A nanobody against a DUF3833 family protein

The site on this DUF3833 family protein from Candidatus Odyssella sp. posed a mixed chemical problem. Its strands carried aromatic rings and small alanines and glycines alongside charged side chains, so a binder had to cover greasy surface without stranding a charge. Every structure and outcome described here came from computational prediction, and none was measured.

Target sequence: MDAISADCARLPAKALGAFAFEEFFLGSIGGSGFVEDRRGRVRRAFTVEMQGYWSGPDFVLDEVFRFRDGEIQRRSWRVTCAGGGRYWAAADDIVGFAEGTAGPGSIRWRYRLLVPVGRRKIAISFDDRMHLMDDGTLLDVSDMRKFGIRVGRLVLALARRP

Starting nanobody: QVQLVESGGGVVQTGDSLMLSCTVSGHISSYSISGWFRQTPRKQREFVAAINVGTGATIYGNSVKGRFTVSRDNAKNMVYLRMNSLKPEDTAVYFCAVKDPDDDSGDGSLSFEYWGQGTQVTVSS

Predicted starting complex, target first:
Amino acid sequence: MDAISADCARLPAKALGAFAFEEFFLGSIGGSGFVEDRRGRVRRAFTVEMQGYWSGPDFVLDEVFRFRDGEIQRRSWRVTCAGGGRYWAAADDIVGFAEGTAGPGSIRWRYRLLVPVGRRKIAISFDDRMHLMDDGTLLDVSDMRKFGIRVGRLVLALARRP
Amino acid sequence: QVQLVESGGGVVQTGDSLMLSCTVSGHISSYSISGWFRQTPRKQREFVAAINVGTGATIYGNSVKGRFTVSRDNAKNMVYLRMNSLKPEDTAVYFCAVKDPDDDSGDGSLSFEYWGQGTQVTVSS
Repeated sequence: MDAISADCARLPAKALGAFAFEEFFLGSIGGSGFVEDRRGRVRRAFTVEMQGYWSGPDFVLDEVFRFRDGEIQRRSWRVTCAGGGRYWAAADDIVGFAEGTAGPGSIRWRYRLLVPVGRRKIAISFDDRMHLMDDGTLLDVSDMRKFGIRVGRLVLALARRP
Repeated sequence: QVQLVESGGGVVQTGDSLMLSCTVSGHISSYSISGWFRQTPRKQREFVAAINVGTGATIYGNSVKGRFTVSRDNAKNMVYLRMNSLKPEDTAVYFCAVKDPDDDSGDGSLSFEYWGQGTQVTVSS
């Protein structure tokens, strides 16, 4: 039996009244944000540049995070429409795959990210809740958890660049 | 209410191909996600591949992309994993799993709630 990949361009989430991830992220996107510890203290601030584009049936989102402390993190997501306002994504440092669920003006992403700690990698669960604001800004508040306990929070504002 | 039975495991040589099958019993939503995971004794369970029942969308783990193909026969309620170019590193117990799309409680690949008993695949040098 053939596995026919879902095609975002043929049946976009927008036609179902949901946020269209591939429409917002197509092209150049920029933003800034910070990571808080569990006590609400800002530990890391950063800027991010993203470039989204189609590569065959997959939507690719390349990210460059530039932290105030000088660290640069790069991640390339391969995103697939799973239909019905749902998306799947994979990247080199993600455990398994990420699942995105779009709603009106919003999308929620759930995944585990492998975070280097010394010579080990530790999986941290992210629950990203993104909301499109009236001015076109996409605001993201992400809960970061380990063993079910919130260990931090990420706040990120993204805007499309002309 | 949903039951999963894997078959097709065995002992093969490096470079061989093998196809695993998973028989899915019970009724599953047209948007259910079916997937394959694998486990070795010393590692956490590793995601292999998944397919959306209704749309045919697929996603693969980095270690198997380009070598493995997941597919589904909805008329027979079966999910398949074709494994090509097998390596000793692919030796594991392979599990079939199903995720109900109405259950949003997990971390993507960790939200699968129905699991088979597993089938052993051993790849000799």

Numbering is sequential along each chain, with no antibody scheme. At the start, binder Ile33, Phe47, Ala50, Asn52 and Ile59 covered the area around target Trp88 and Phe97, while CDR3 reached target Arg86, Glu99 and Arg112. Each round made one replacement in the reference, the best design up to that point.

Round 1 made the CDR2 replacement Thr55→Tyr. The threonine had hydrogen-bonded to the backbone of target Ala82. The predicted effect was positive, and this design became the reference. The tyrosine lay against target Leu11, Ala82, Gly83 and Gly84. Glycines leave the backbone open to a flat ring, and this broader contact probably outweighed the hydrogen bonds lost here and in CDR3.

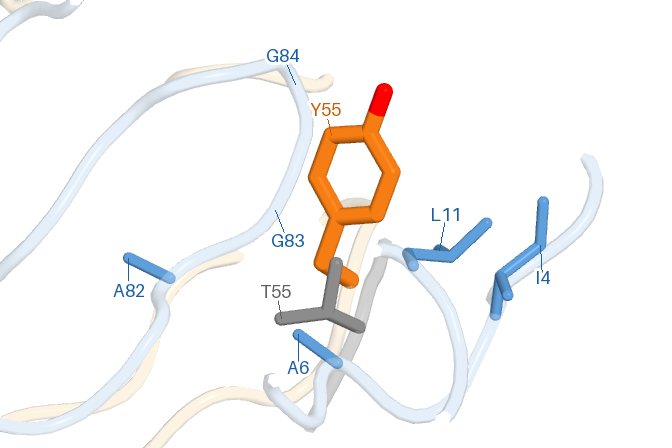
Thr55→Tyr near target Leu11, Ala82, Gly83 and Gly84, with the old side chain gray, the new one orange and target residues blue. These views use one predicted model apiece and draw its polar contacts as dashes; the text goes by what most predictions agree on, which may be fewer bonds.

Round 2 tried Tyr55→Asn, replacing the ring that covered target Leu11 and Ala82 to Gly84. Computed binding went down. Asparagine restored the hydrogen bond to the target Ala82 backbone, but that apparently could not repay the lost packing.

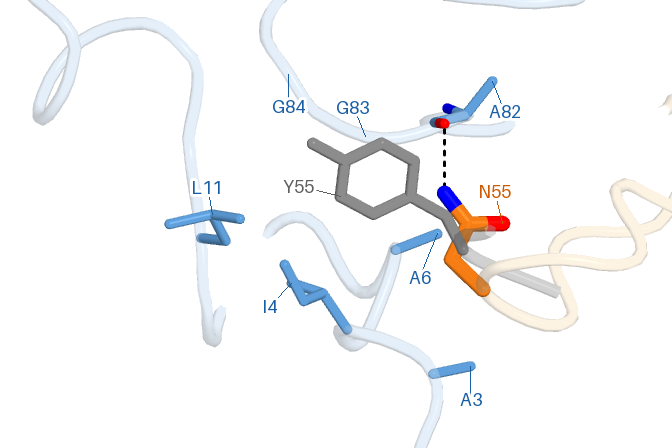
Tyr55→Asn with target Leu11, Ala82, Gly83 and Gly84.

In round 3, Phe112→Tyr added a hydroxyl to a CDR3 ring that rested on target Phe97. The design was far less likely to bind, by the model, which could not place it reliably. The hydroxyl may have lacked room or a polar partner.

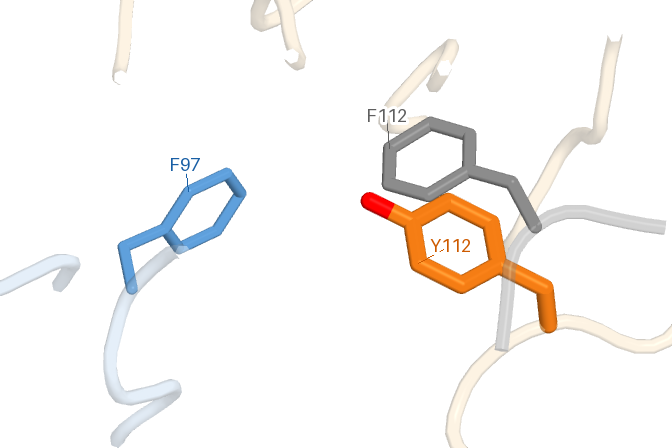
Phe112→Tyr beside target Phe97.

Round 4 tested Tyr55→Ser at the contact with target Leu11 and Ala82 to Gly84. The predicted effect was strongly negative. No dependable complex emerged; serine was presumably too small to cover the patch.

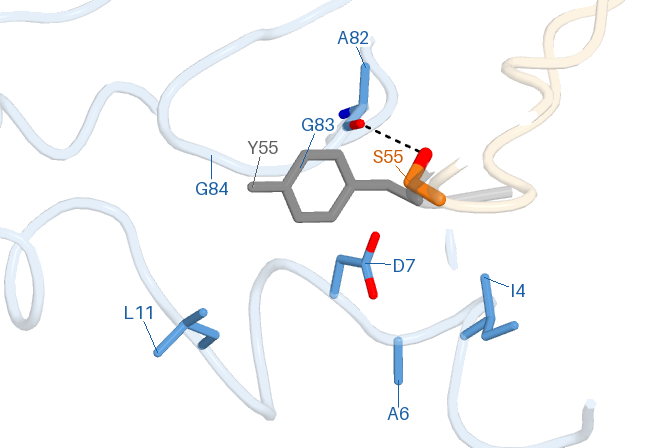
Tyr55→Ser near target Leu11, Ala82, Gly83 and Gly84.

Round 5 brought Ser109→Asp in CDR3. In the reference, the serine hydrogen-bonded to the backbone of target Phe97 and nestled against Phe97 and Glu99. Computed binding fell. The aspartate formed a salt bridge with target Arg112 but gave up the serine's contacts, perhaps because target Glu99 repelled it.

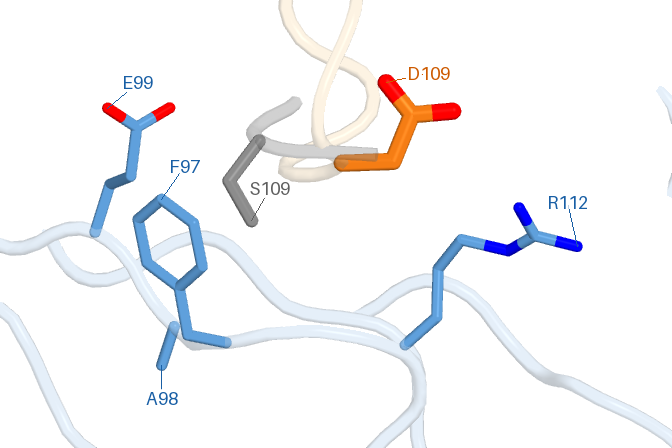
Ser109→Asp among target Phe97, Glu99 and Arg112.

Round 6 made Tyr55→Val, again where the ring spanned target Leu11 and Ala82 to Gly84. By the model, binding became much less likely. Valine kept only the Leu11 contact, and binder Asn52 lost its hydrogen bond to the target Ala82 backbone. Hydrophobicity without reach seemed insufficient.

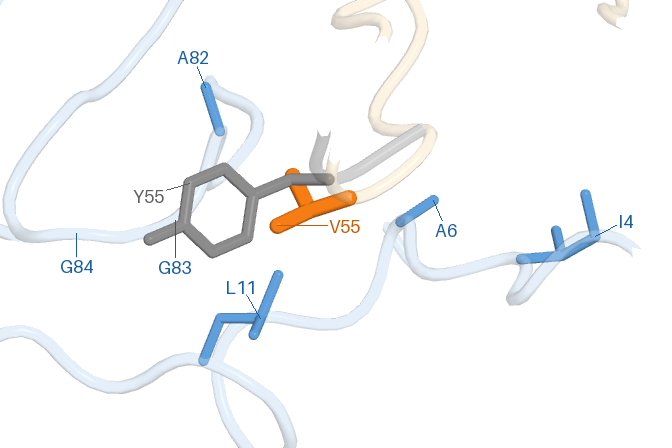
Tyr55→Val with target Leu11, Ala82, Gly83 and Gly84.

In round 7, Gly56→Trp enlarged a CDR2 residue that only grazed target Ile4. The predicted effect was negative, despite added CDR3 contacts. Tryptophan made no better contact with Ile4, and the loop may have needed glycine's backbone freedom.

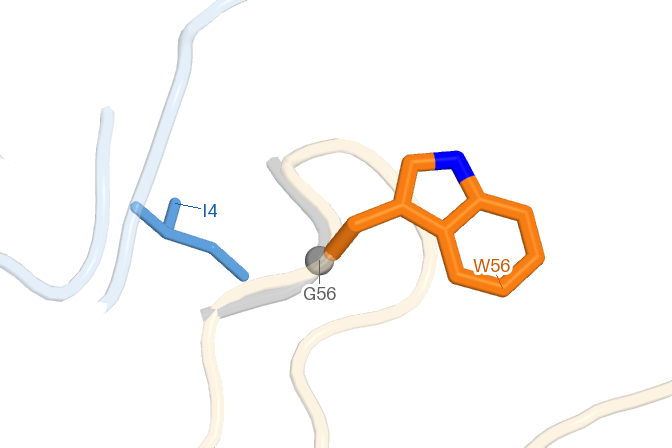
Gly56→Trp near target Ile4.

Round 8 introduced Ile51→Arg at a CDR2 position in marginal contact with target Trp88. Computed binding went down sharply. That contact stayed marginal, while binder Asn52 lost its hydrogen bond to target Ala82, binder Tyr55 left target Gly84, and binder Asp102 lost its salt bridge with target Arg86. Isoleucine here usually points into the nanobody's core, so a charge probably disturbed the loop's support.

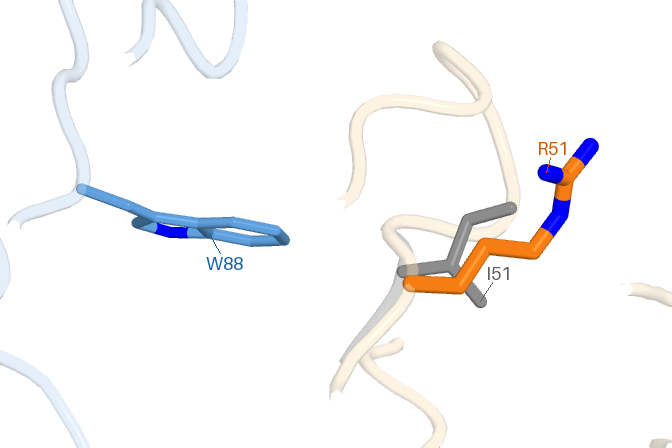
Ile51→Arg near target Trp88.

Round 9 put a flexible, charged chain, Tyr55→Lys, in place of the ring on target Leu11 and Ala82 to Gly84. This design was less likely to bind, by the model. Lysine merely brushed target Ser5 and Ala82, and the bridge from binder Asp102 to target Arg86 disappeared. Length seemed a poor substitute for a flat face.

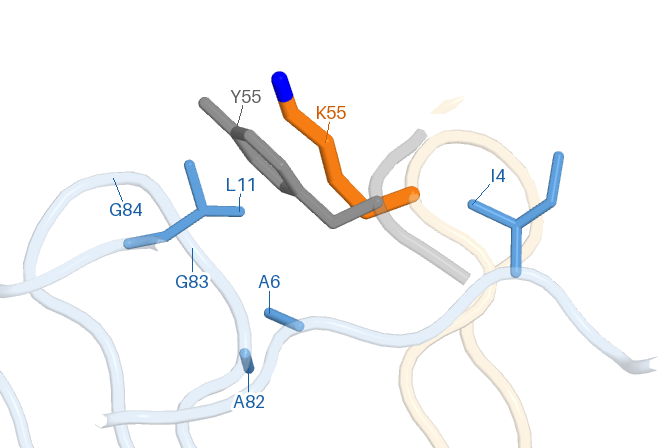
Tyr55→Lys beside target Leu11, Ala82, Gly83 and Gly84.

Round 10 tried Asn52→Ile in CDR2. The asparagine had hydrogen-bonded to the target Ala82 backbone while leaning on target Trp88. The predicted effect was large and negative, leaving no trustworthy binding arrangement. Isoleucine's branched side chain cannot make that bond and may also have fitted poorly.

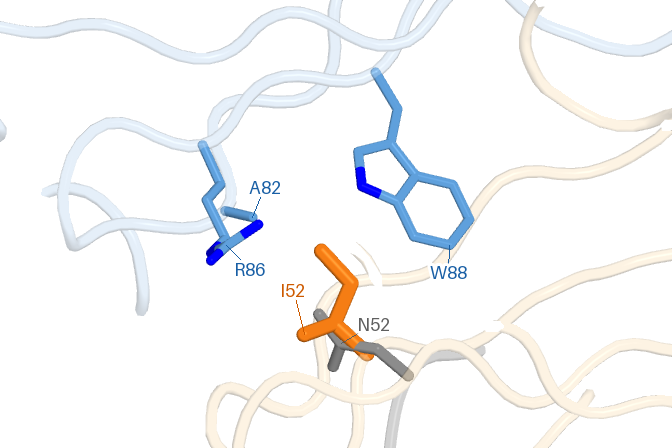
Asn52→Ile with target Ala82, Arg86 and Trp88.

In round 11, Tyr31→Ser shortened a CDR1 residue that lightly touched target Arg86. Computed binding went up, and the design became the reference. Serine had no lasting target contact, though binder Asp107 regained a hydrogen bond to target Ser125. The contacts did not clearly explain the gain; losing an underused ring may have let the loops settle.

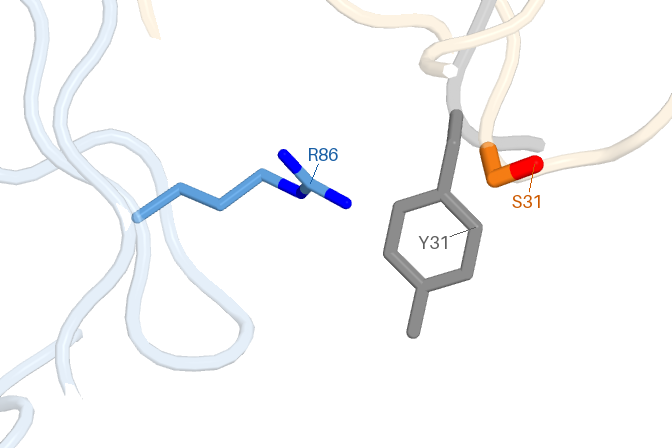
Tyr31→Ser near target Arg86.

Round 12 exchanged isomers in CDR1 with Ile33→Leu, where the isoleucine pressed against target Trp88. The model rated binding far less likely and found no convincing complex. Since size and hydrophobicity hardly changed, the position of the branch probably mattered.

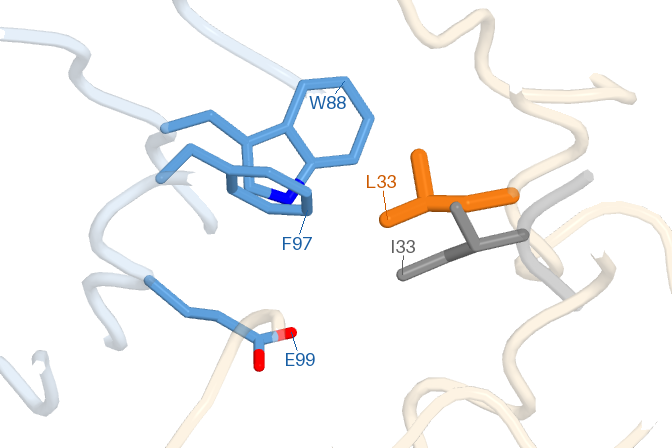
Ile33→Leu with target Trp88, Phe97 and Glu99.

Round 13 made Pro101→Tyr in CDR3, where the proline sat against target Arg86. The predicted effect was negative. Tyrosine instead contacted and hydrogen-bonded to target Glu99. Binder Ile33 gained contact with target Phe97, but binder Ser109 lost its hold on that residue. Proline's rigidity may have helped shape the loop.

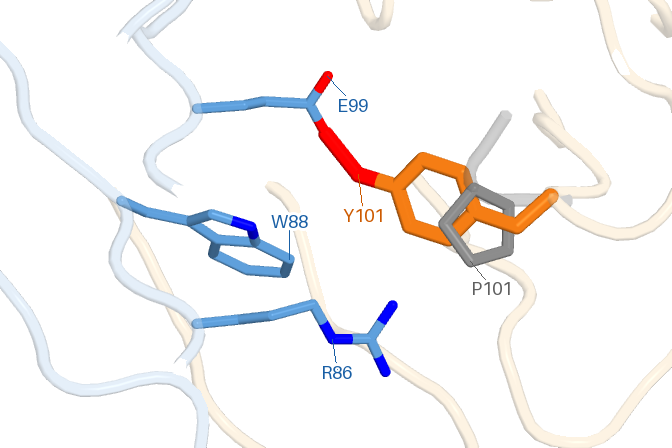
Pro101→Tyr among target Arg86, Trp88 and Glu99.

Round 14 removed a hydroxyl with Tyr55→Phe. In the current reference, the tyrosine lay on target Leu11, Gly83 and Gly84 and made a backbone hydrogen bond with target Arg10. Computed binding dropped. Phenylalanine kept all these contacts, and binder Asp104 gained a salt bridge with target Arg110. The hydroxyl thus seemed to matter, for reasons the contacts did not reveal.

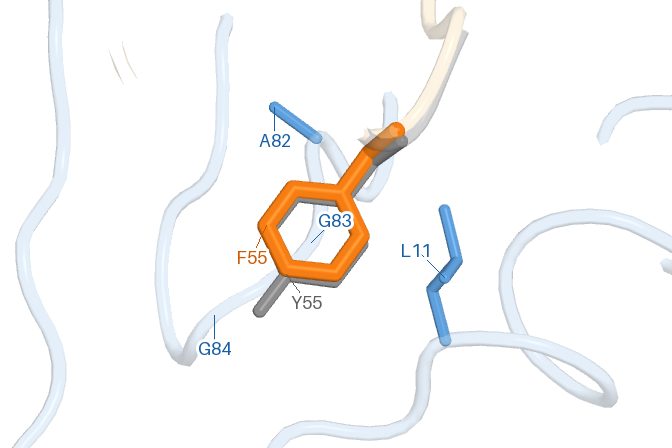
Tyr55→Phe with target Leu11, Ala82, Gly83 and Gly84.

Round 15 tested Lys99→Arg in CDR3, where the lysine formed a salt bridge with target Glu99. The design was more likely to bind, by the model, and became the reference. Arginine kept the bridge, although it lay near the like charge of target Arg110. Binder Leu110 gained packing against target Glu99 and Arg110, as did binder Ala57 against target Trp88. These gains apparently outweighed the polar bonds lost from binder Asp107 to target Arg112 and Ser125, and from binder Ser109 to target Phe97.

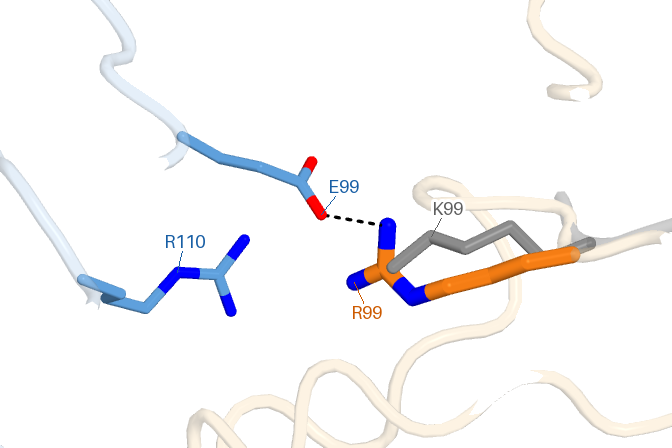
Lys99→Arg beside target Glu99 and Arg110.

In round 16, Thr58→Ile altered a CDR2 residue that skimmed target Ser5, Ala6, Thr80 and Trp88. Computed binding was essentially unchanged, and the reference stayed. Isoleucine settled against target Ala3, a loop contact probably too peripheral to matter.

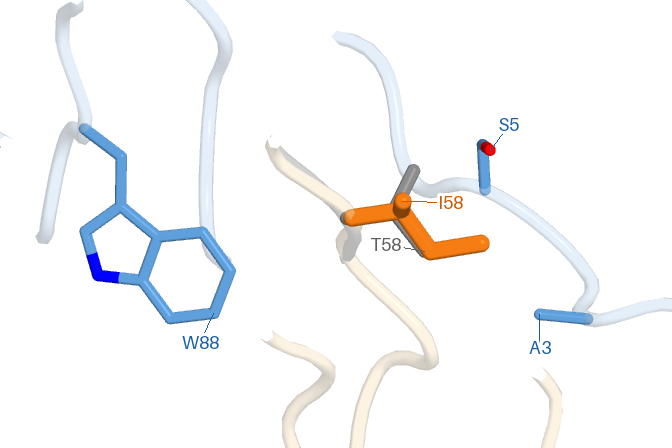
Thr58→Ile near target Ala3, Ser5 and Trp88.

The best design overall came from round 15 and carried Tyr31→Ser, Thr55→Tyr and Lys99→Arg. It was far more likely to bind than the starting nanobody, by the model, and its interface was predicted with confidence.

Final nanobody: QVQLVESGGGVVQTGDSLMLSCTVSGHISSSSISGWFRQTPRKQREFVAAINVGYGATIYGNSVKGRFTVSRDNAKNMVYLRMNSLKPEDTAVYFCAVRDPDDDSGDGSLSFEYWGQGTQVTVSS

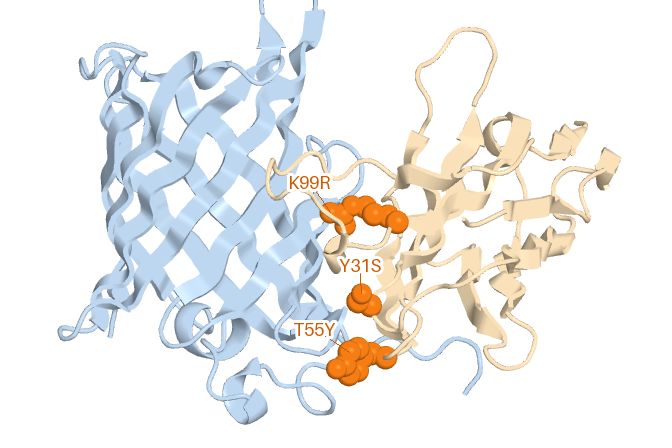
The whole final complex, with the target pale blue, the binder pale orange and the side chains that differ from the start as orange spheres.

The predictions favored a close-fitting, largely nonpolar cover over target Trp88 and Phe97, supplied by binder Ile33, Phe47, Ala50, Ala57, Ile59 and Phe112. Of these, only positions 33 and 112 were varied, and neither accepted the close relative tried. In the binder's CDR2, the model preferred Asn52 for bonding to the target Ala82 backbone, and tyrosine at 55 over every alternative tested on target Leu11 and Ala82 to Gly84. In CDR3, it favored Arg99 opposite target Glu99 and Pro101 against target Arg86, which also paired with binder Asp102. Framework contacts from binder Asn62 and Lys65 to target Asp58, Arg78 and Asp92 completed the interface but went untested.

The predictions argued against charge at binder positions 51 and 109, bulky rings at 31, 56 and 101, and trading close packing for an isolated hydrogen bond or salt bridge.